# Minibinder mutations against a Rheinheimera acetyltransferase

The target was [ribosomal protein bS18]-alanine N-acetyltransferase from Rheinheimera.

Target sequence: MTQQAITLQDIAELHKIELAANPYPWPVSAFTSSFSALYYNFKLTLEQQIVGYVFCKIVADQAELFNICVNPYFQGKGYGKQLLQQLINDLSAKKITELWLEVRASNHIAIGLYESFGFACADIRPNYYTNAQGAEDAHIMCLYLL

Starting minibinder: MRYRYFKSKADFREGSRFLIEKSKSPAVRAEAREQLARAEASDDDDELSMVYGTVTILLVRYKLRNQ

Predicted starting complex, target first:
């Protein structure tokens, strides 16, 4: 398992993974707009295959996780936990004190993962997401890092 | 799959300007300015969703730190 920086050349493959893995996938424009100086993005690879990826933005001593995704071929093997643990280790080494995220209330698998790491719900935004089935709340969650 | 925390772009401007004026973090103020500029330049619902989400989290962080 190898950690590598994400480059613009990765976007087409990441978008393919995103479409296969995420019921509410990022468009290509979200990937391309996530490379400014404040972003900290990485992928994990196994035998030259992308296992998963993280897109994160750092503002002052705080970070926001924008996207975390496991390639469907590699799902069910604990790699989501490994991606998140790697991000937390990297942010702690950078002296980041808070990691924030927003998540659909219906994404019980992701919420369970975040809670197992000690994320707590800091706010709920009613009807924050809209989709074909109506509106859905967002949970805004925070993890305090040492 | 569009979400609107802010009821209008005018509401978003107000929230962004609040951060620009009140945050003691130069980095947060600079980020709020950048996201405001992105919103003013865009009619793309996907881009606006990301911009609105970013500022929402900055406002939640501000509120919690200043209680």
């Amino acid at each position: 398992m190898t950690q590598q920086a994400i480059t613009l050349q990765d976007i087409a493959e990441l978008h393919k993974i995103e479409l296969a893995a995420n019921p509410y996938p990022w468009p290509v424009s979200a990937f391309t707009s996530s490379f400014s100086a404040l972003y900290y993005n990485f992928k994990l690879t196994l035998e030259q295959q992308i296992v998963g990826y993280v897109f994160c933005k750092i503002v002052a001593d705080q970070a926001e996780l924008f996207n975390i995704c496991v390639n469907p071929y590699f799902q069910g093997k604990g790699y989501g936990k490994q991606l998140l643990q790697q991000l937390i280790n990297d942010l702690s080494a950078k002296k980041i004190t808070e990691l924030w995220l927003e998540v659909r209330a219906s994404n019980h698998i992701a919420i369970g993962l975040y809670e197992s790491f000690g994320f707590a719900c800091a706010d709920i935004r009613p009807n924050y997401y809209t989709n074909a089935q109506g509106a859905e709340d967002a949970h805004i969650m925070c993890l305090y890092l040492l | 799959m569009r979400y609107r925390y802010f009821k209008s772009k005018a509401d978003f401007r107000e929230g962004s300007r609040f951060l620009i004026e009140k945050s003691k973090s130069p980095a947060v103020r600079a980020e709020a300015r950048e996201q405001l500029a992105r919103a003013e330049a865009s009619d793309d619902d996907d881009e606006l969703s990301m911009v609105y989400g970013t500022v929402t989290i900055l406002l939640v962080r501000y509120k919690l730190r200043n209680q």

All structures and effects on binding described here were predicted by a model, not measured in a laboratory.

## 1. Ile57Tyr

Ile57, in the binder's third helix, lay against the target's Glu64, Trp100 and Glu102. With tyrosine there, predicted affinity decreased, and the starting design was kept. The mutant had no reliable bound pose, possibly because the larger, polar-tipped ring did not fit the space isoleucine had filled.

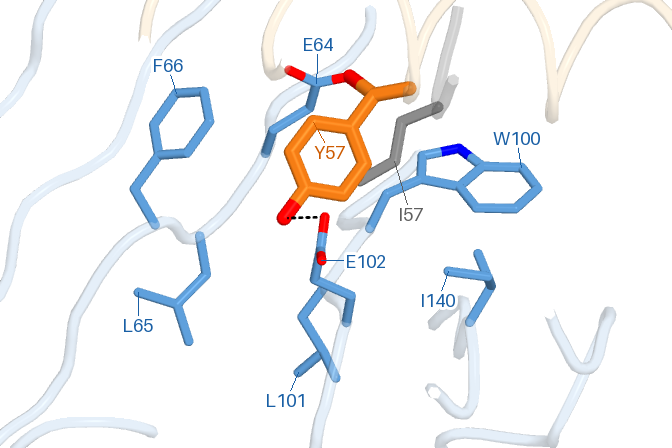
Ile57Tyr, with the old side chain in gray, the new one in orange, and target residues including Glu64, Trp100 and Glu102 in blue. Here and below, any dashes link polar atoms that lie close in one sampled model; the description keeps to bonds found in a majority of the models.

## 2. Tyr5Arg

Tyr5, in the binder's N-terminal loop, rested on the target's Arg125 and Tyr128. Computed binding went up with arginine, making this mutant the best design so far.

Arg5 only grazed target Pro126 and Asn127. Binder Arg2 lost its backbone hydrogen bond to target Thr130, and binder Tyr3 left target Tyr128 and Tyr129, while binder Arg61 gained salt bridges to target Asp61 and Glu98. The benefit may have come from a shift in how the whole binder sat.

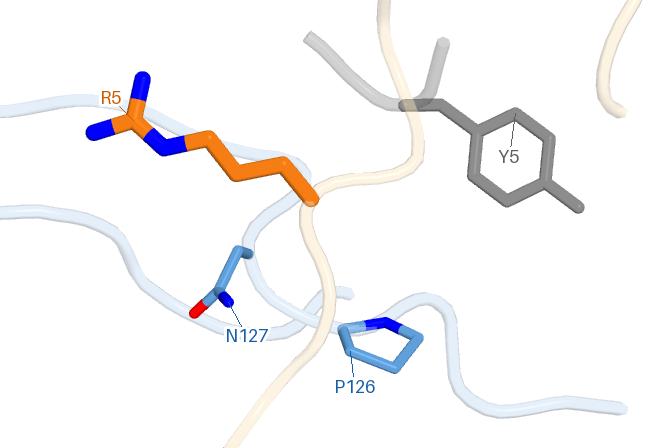
Tyr5Arg near target Pro126 and Asn127, with the old binder overlaid on the new pose.

## 3. Phe6Pro

Phe6, next along the binder's loop, made only glancing contact with target Arg125. The predicted effect of proline was strongly negative, and the mutation was dropped. No dependable complex emerged. Proline restricts the backbone and lacks an amide hydrogen, so it may have distorted the loop, though losing the phenyl ring could also have mattered.

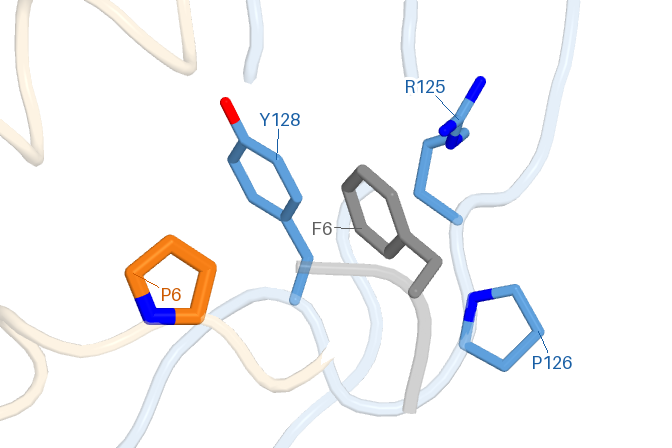
Phe6Pro overlaid on the earlier design's pose, beside target Arg125, Pro126 and Tyr128.

## 4. Thr56Phe

In the best design so far, Thr56 of the third helix sat against target Tyr128. Phenylalanine sent computed binding sharply down, so threonine stayed. The mutant could not be placed with confidence, which suggested too little room for a bulky ring here.

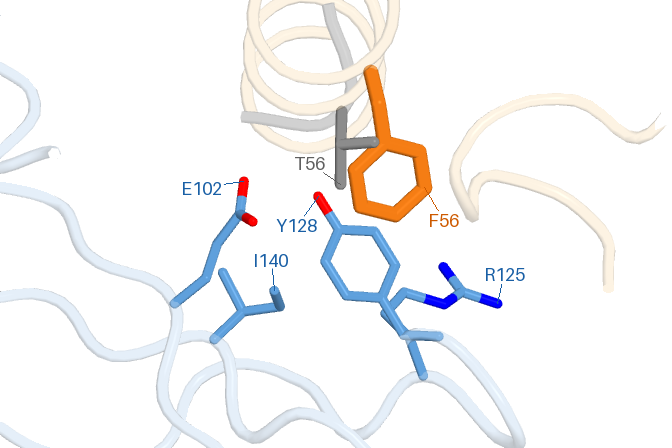
Thr56Phe among target Glu102, Arg125, Tyr128 and Ile140.

## 5. Tyr3Phe

The binder's loop residue Tyr3 had no consistent target contact at this stage. Removing its hydroxyl greatly decreased predicted affinity, and tyrosine was retained. Phe3 did form a main-chain hydrogen bond with the backbone of target Thr130, so the contacts did not explain the loss.

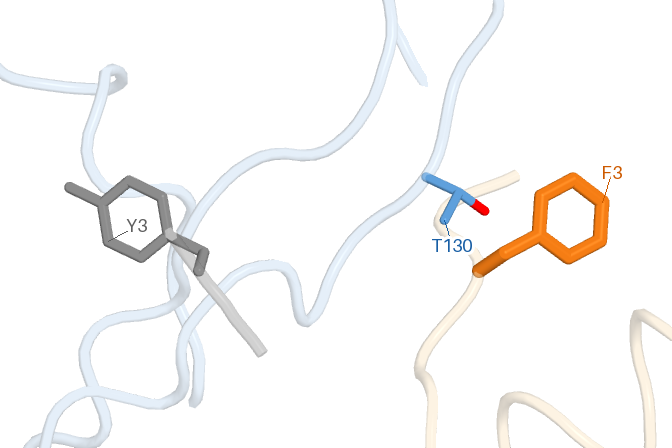
Tyr3Phe beside target Thr130, with the old binder overlaid on the new pose.

## 6. Arg61Val

Arg61, in the binder's third helix, formed salt bridges with target Asp61 and Glu98, hydrogen-bonded to Gln62 and lay along Trp100. With valine, computed binding went far down, and the mutant was set aside.

Val61 still touched target Gln62 and Trp100 but made none of the polar bonds. Binder Arg65 picked up a salt bridge to target Asp61, and binder Val60 lost contact with target Asp123. A short hydrocarbon side chain was probably a poor substitute for a long, positive one at this acidic patch.

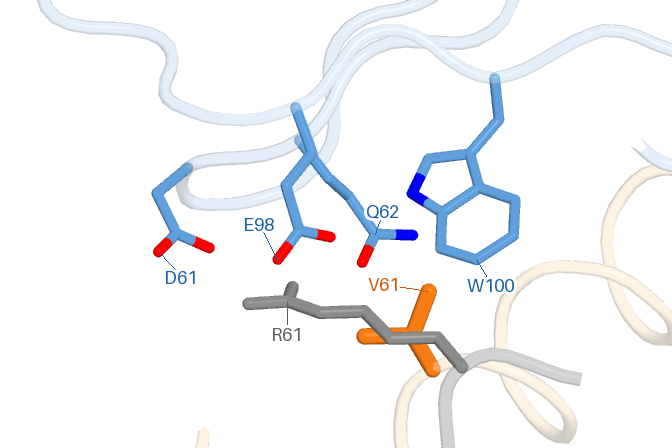
Arg61Val with target Asp61, Gln62, Glu98 and Trp100.

## 7. Phe6His

Binder Phe6, which just brushed target Arg125, was changed to the smaller, more polar histidine. Predicted affinity decreased steeply, and phenylalanine remained. His6 had no lasting target contact, although binder Lys7 now met target Tyr128. Together with the proline result, this suggested that the hydrophobic phenyl ring helped to position the loop.

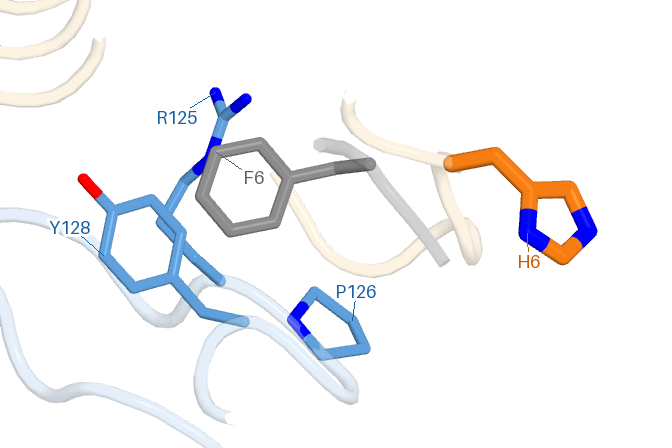
Phe6His near target Arg125, Pro126 and Tyr128.

## 8. Ser25Asn

Ser25, in the loop before the binder's second helix, lightly touched target Ala60. Asparagine had a negative predicted effect and was not kept. It made the same marginal contact, leaving no clear explanation at the interface.

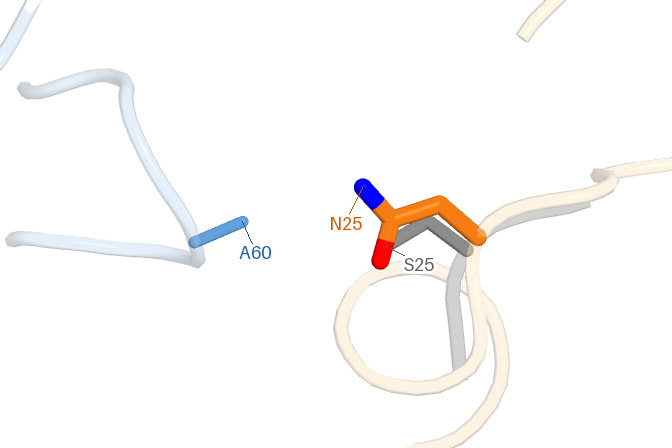
Ser25Asn beside target Ala60.

## 9. Arg5Lys

Binder Arg5 skimmed target Pro126 and Asn127. Exchanging it for lysine brought computed binding down substantially, so arginine was retained. Lys5 settled against target Tyr128, and binder Val60 came away from target Asp123. Positive charge alone was apparently insufficient. Arginine's advantage over both lysine and tyrosine may have lain in its guanidinium group, which can donate hydrogen bonds in several directions.

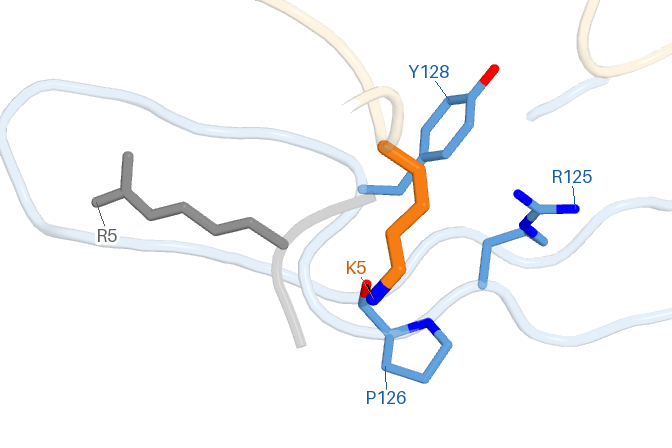
Arg5Lys with target Arg125, Pro126 and Tyr128, the old binder overlaid on the new pose.

## 10. Thr54Ile

Thr54, in the binder's third helix, scarcely reached target Lys57, Glu64 and Phe66. Predicted affinity increased with isoleucine, and the mutation joined Tyr5Arg in the best design so far.

Ile54 packed against target Phe66. In the binder's N-terminal loop, Tyr3 and Arg5 gained backbone-to-backbone hydrogen bonds with target Thr130 and Tyr128, respectively. Isoleucine is branched like threonine but longer and wholly nonpolar, which probably made it a better partner for the aromatic ring.

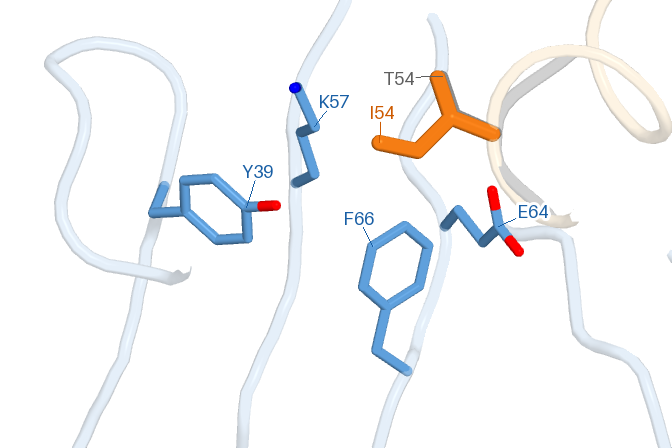
Thr54Ile among target Tyr39, Lys57, Glu64 and Phe66.

## 11. Asp11Glu

Asp11, in the binder's first helix, had no regular contact with the target. Computed binding went down when it was lengthened to glutamate, and the mutation was discarded. Glu11 found no partner either, and binder Arg5 lost a hydrogen bond to the backbone of target Asn127. How the mutation would cause that was unclear.

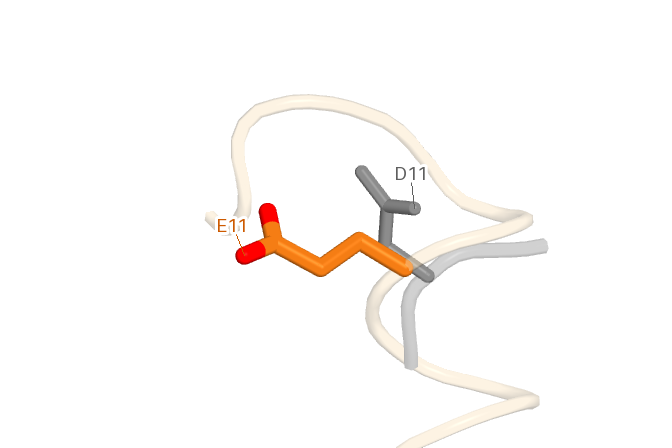
Asp11Glu, with no target residue close enough to be drawn.

## 12. Arg65Ala

Near the end of the binder's third helix, Arg65 formed a salt bridge with target Glu98 and both touched and hydrogen-bonded to target Tyr144. Trimming it to alanine had a large negative predicted effect, so arginine stayed. Ala65 held no stable target contact, and the bond from binder Arg5 to target Asn127 disappeared. The loss of charge and reach was the likely cause.

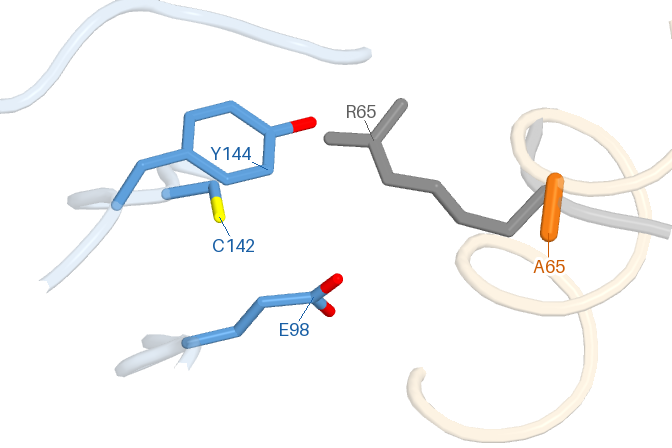
Arg65Ala with target Glu98, Cys142 and Tyr144.

## 13. Glu31Pro

Glu31, in the binder's second helix, made a salt bridge with target Lys57 and leaned on target Val59. Predicted affinity decreased greatly with proline, which was not carried forward. The bound pose became uncertain. Proline removed the negative charge and probably disrupted the helix, and this mutant could not separate those effects.

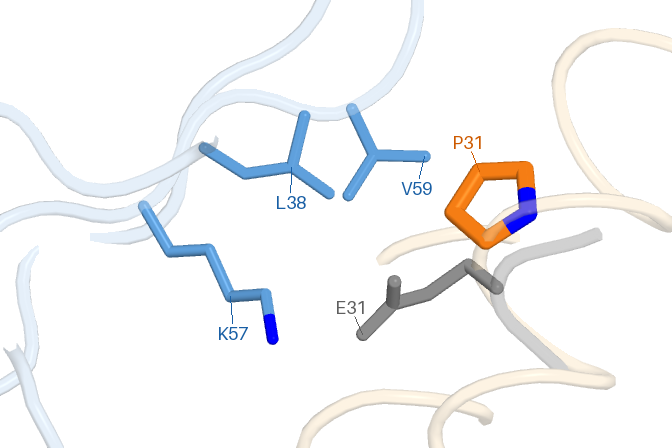
Glu31Pro overlaid on the earlier design's pose, near target Leu38, Lys57 and Val59.

## 14. Ala27Leu

Ala27, also in the binder's second helix, sat against target Ala60. Leucine drove computed binding far down and was dropped. Leu27 reached no new partner beyond Ala60, while binder Arg5 lost its hydrogen bond to target Asn127. Extra bulk at a close approach may have nudged the binder out of position.

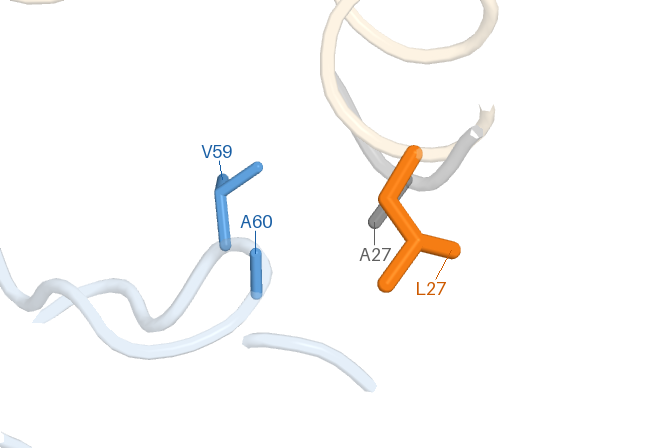
Ala27Leu beside target Val59 and Ala60.

## 15. Met50Gln

Met50, in the binder's third helix, nestled against target Trp26, Ala30 and Phe66. For glutamine the predicted effect was strongly negative, and methionine was kept. No convincing pose was found. Glutamine is similar in length, but its polar amide was probably ill suited to this hydrophobic patch.

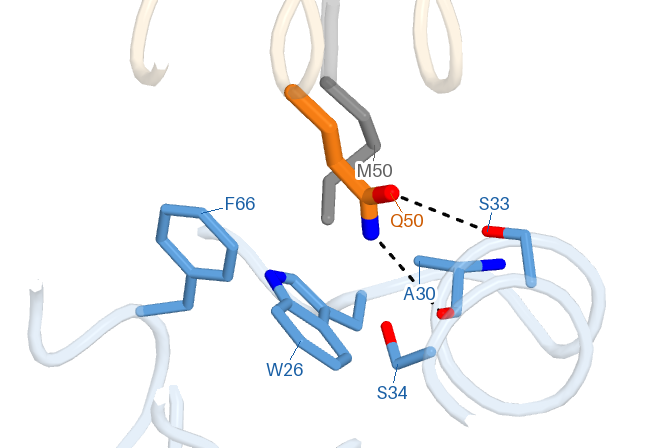
Met50Gln among target residues including Trp26, Ala30 and Phe66.

## 16. Arg61Leu

Binder Arg61 still paired with target Asp61 and Glu98, hydrogen-bonded to Gln62 and touched Trp100. Leucine caused a large decrease in predicted affinity, leaving the best design so far unchanged. The mutant had no well-defined position on the target. As with valine, a hydrophobic side chain seemed unable to replace arginine's polar interactions.

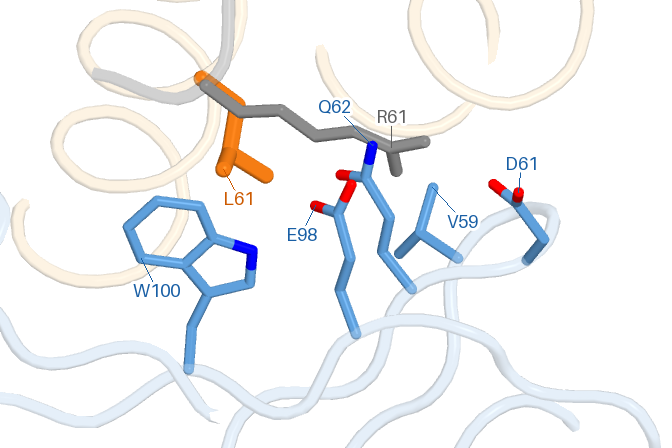
Arg61Leu with target residues including Asp61, Gln62, Glu98 and Trp100.

## 17. Phe12Leu

Phe12, in the binder's first helix, made no persistent contact with the target. The predicted effect of leucine was positive, and it was added to Tyr5Arg/Thr54Ile in the best design so far.

Leu12 also stayed out of the interface. Binder Arg2 regained its backbone hydrogen bond to target Thr130, and binder Tyr3 settled on target Tyr24 and Tyr129. Meanwhile, binder Met50 and Ile57 lost contact with target Trp26 and Glu102, respectively. The benefit was presumably indirect, perhaps a repacking within the binder that seated its loop better.

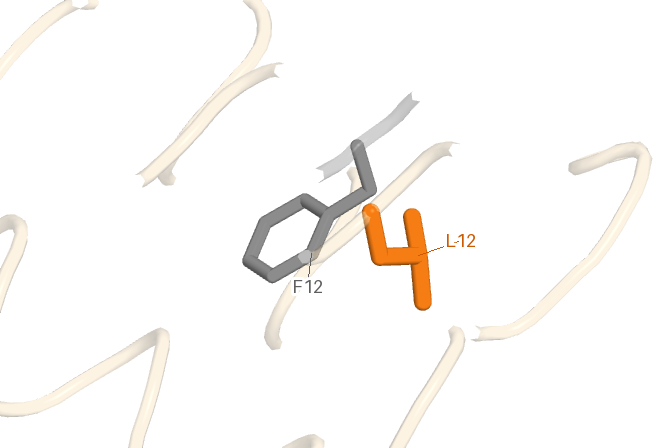
Phe12Leu, with no target residue near enough to appear.

## 18. Arg4Glu

Arg4, in the binder's N-terminal loop, formed a salt bridge with target Glu102, hydrogen-bonded to Tyr128 and lay against Tyr128 and Tyr129. Computed binding went down sharply when its charge was reversed, and the mutant was discarded.

Glu4 had no settled target contact, and binder Tyr3 lost its hold on target Tyr24, Tyr129 and Thr130. Binder Met50 and Ile57 returned to target Trp26 and Glu102. Repulsion from Glu102 probably helped to dislodge the loop.

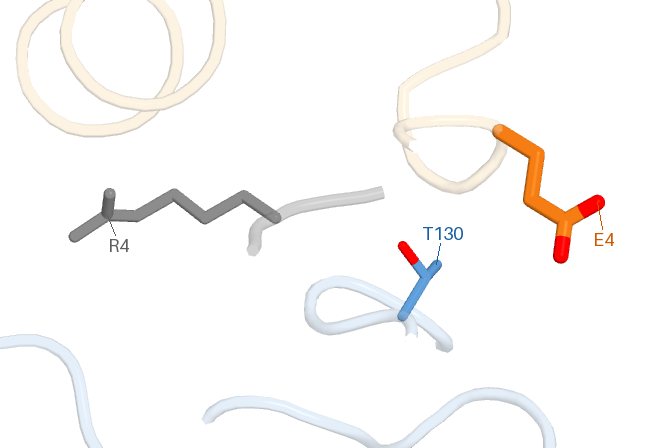
Arg4Glu with target Thr130, the old binder overlaid on the new pose.

## 19. Ile54Trp

Binder Ile54 rested on target Phe66. With tryptophan, predicted affinity decreased greatly, so isoleucine remained. Trp54 touched target Tyr39 and Lys57 as well as Phe66, and binder Met50 and Ile57 regained target Trp26 and Glu102. These added contacts did not explain the decrease. Since isoleucine outperformed both threonine and tryptophan, the site seemed to suit a nonpolar side chain of medium size.

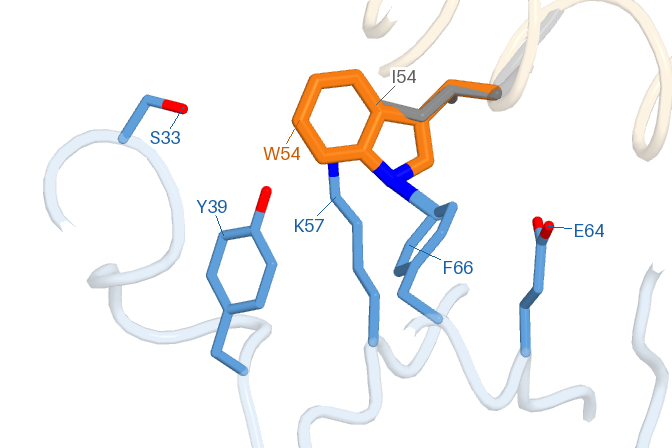
Ile54Trp among target residues including Tyr39, Lys57 and Phe66.

## The final design

The best design overall was Tyr5Arg/Phe12Leu/Thr54Ile. Its predicted affinity was far above that of the starting design, and its interface was modelled with confidence.

Final sequence: MRYRRFKSKADLREGSRFLIEKSKSPAVRAEAREQLARAEASDDDDELSMVYGIVTILLVRYKLRNQ

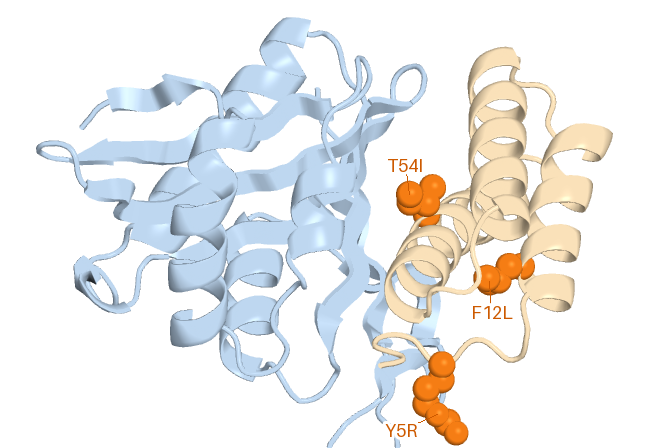
The whole final complex, with the target in pale blue, the binder in pale orange, and binder Arg5, Leu12 and Ile54 as orange spheres.

## What the predictions favored

The predictions favored a third helix with moderately sized hydrophobic side chains. Binder Met50 and Ile54 covered target Phe66, binder Ile57 met target Glu64, Trp100 and Ile140, and binder Val60 met target Trp100 and Asp123. Arginine was preferred at the helix's far end, where binder Arg61 hydrogen-bonded to target Gln62 and binder Arg65 paired with target Glu98. In the second helix, the small Ala27 fitted against target Ala60, and the acidic Glu31 complemented target Lys57.

The other main anchor was the binder's loop from Arg2 to Arg5, which ran along target Asn127 to Thr130 through hydrogen bonds and packing on tyrosines. Computed binding was best with tyrosine at binder position 3, arginine at 4 facing target Glu102, arginine at 5 and phenylalanine at 6. Leucine at 12 appeared to help from outside the interface.

The binder changes to avoid, by these predictions, were large aromatics at 54, 56 or 57, extra bulk at 27, a polar amide at 50, nonpolar replacements at 61 or 65, negative charge at 4, and proline at 6 or 31. Even the conservative Tyr3Phe, Arg5Lys, Asp11Glu and Ser25Asn lowered predicted affinity, so a residue with little target contact was not necessarily free to change.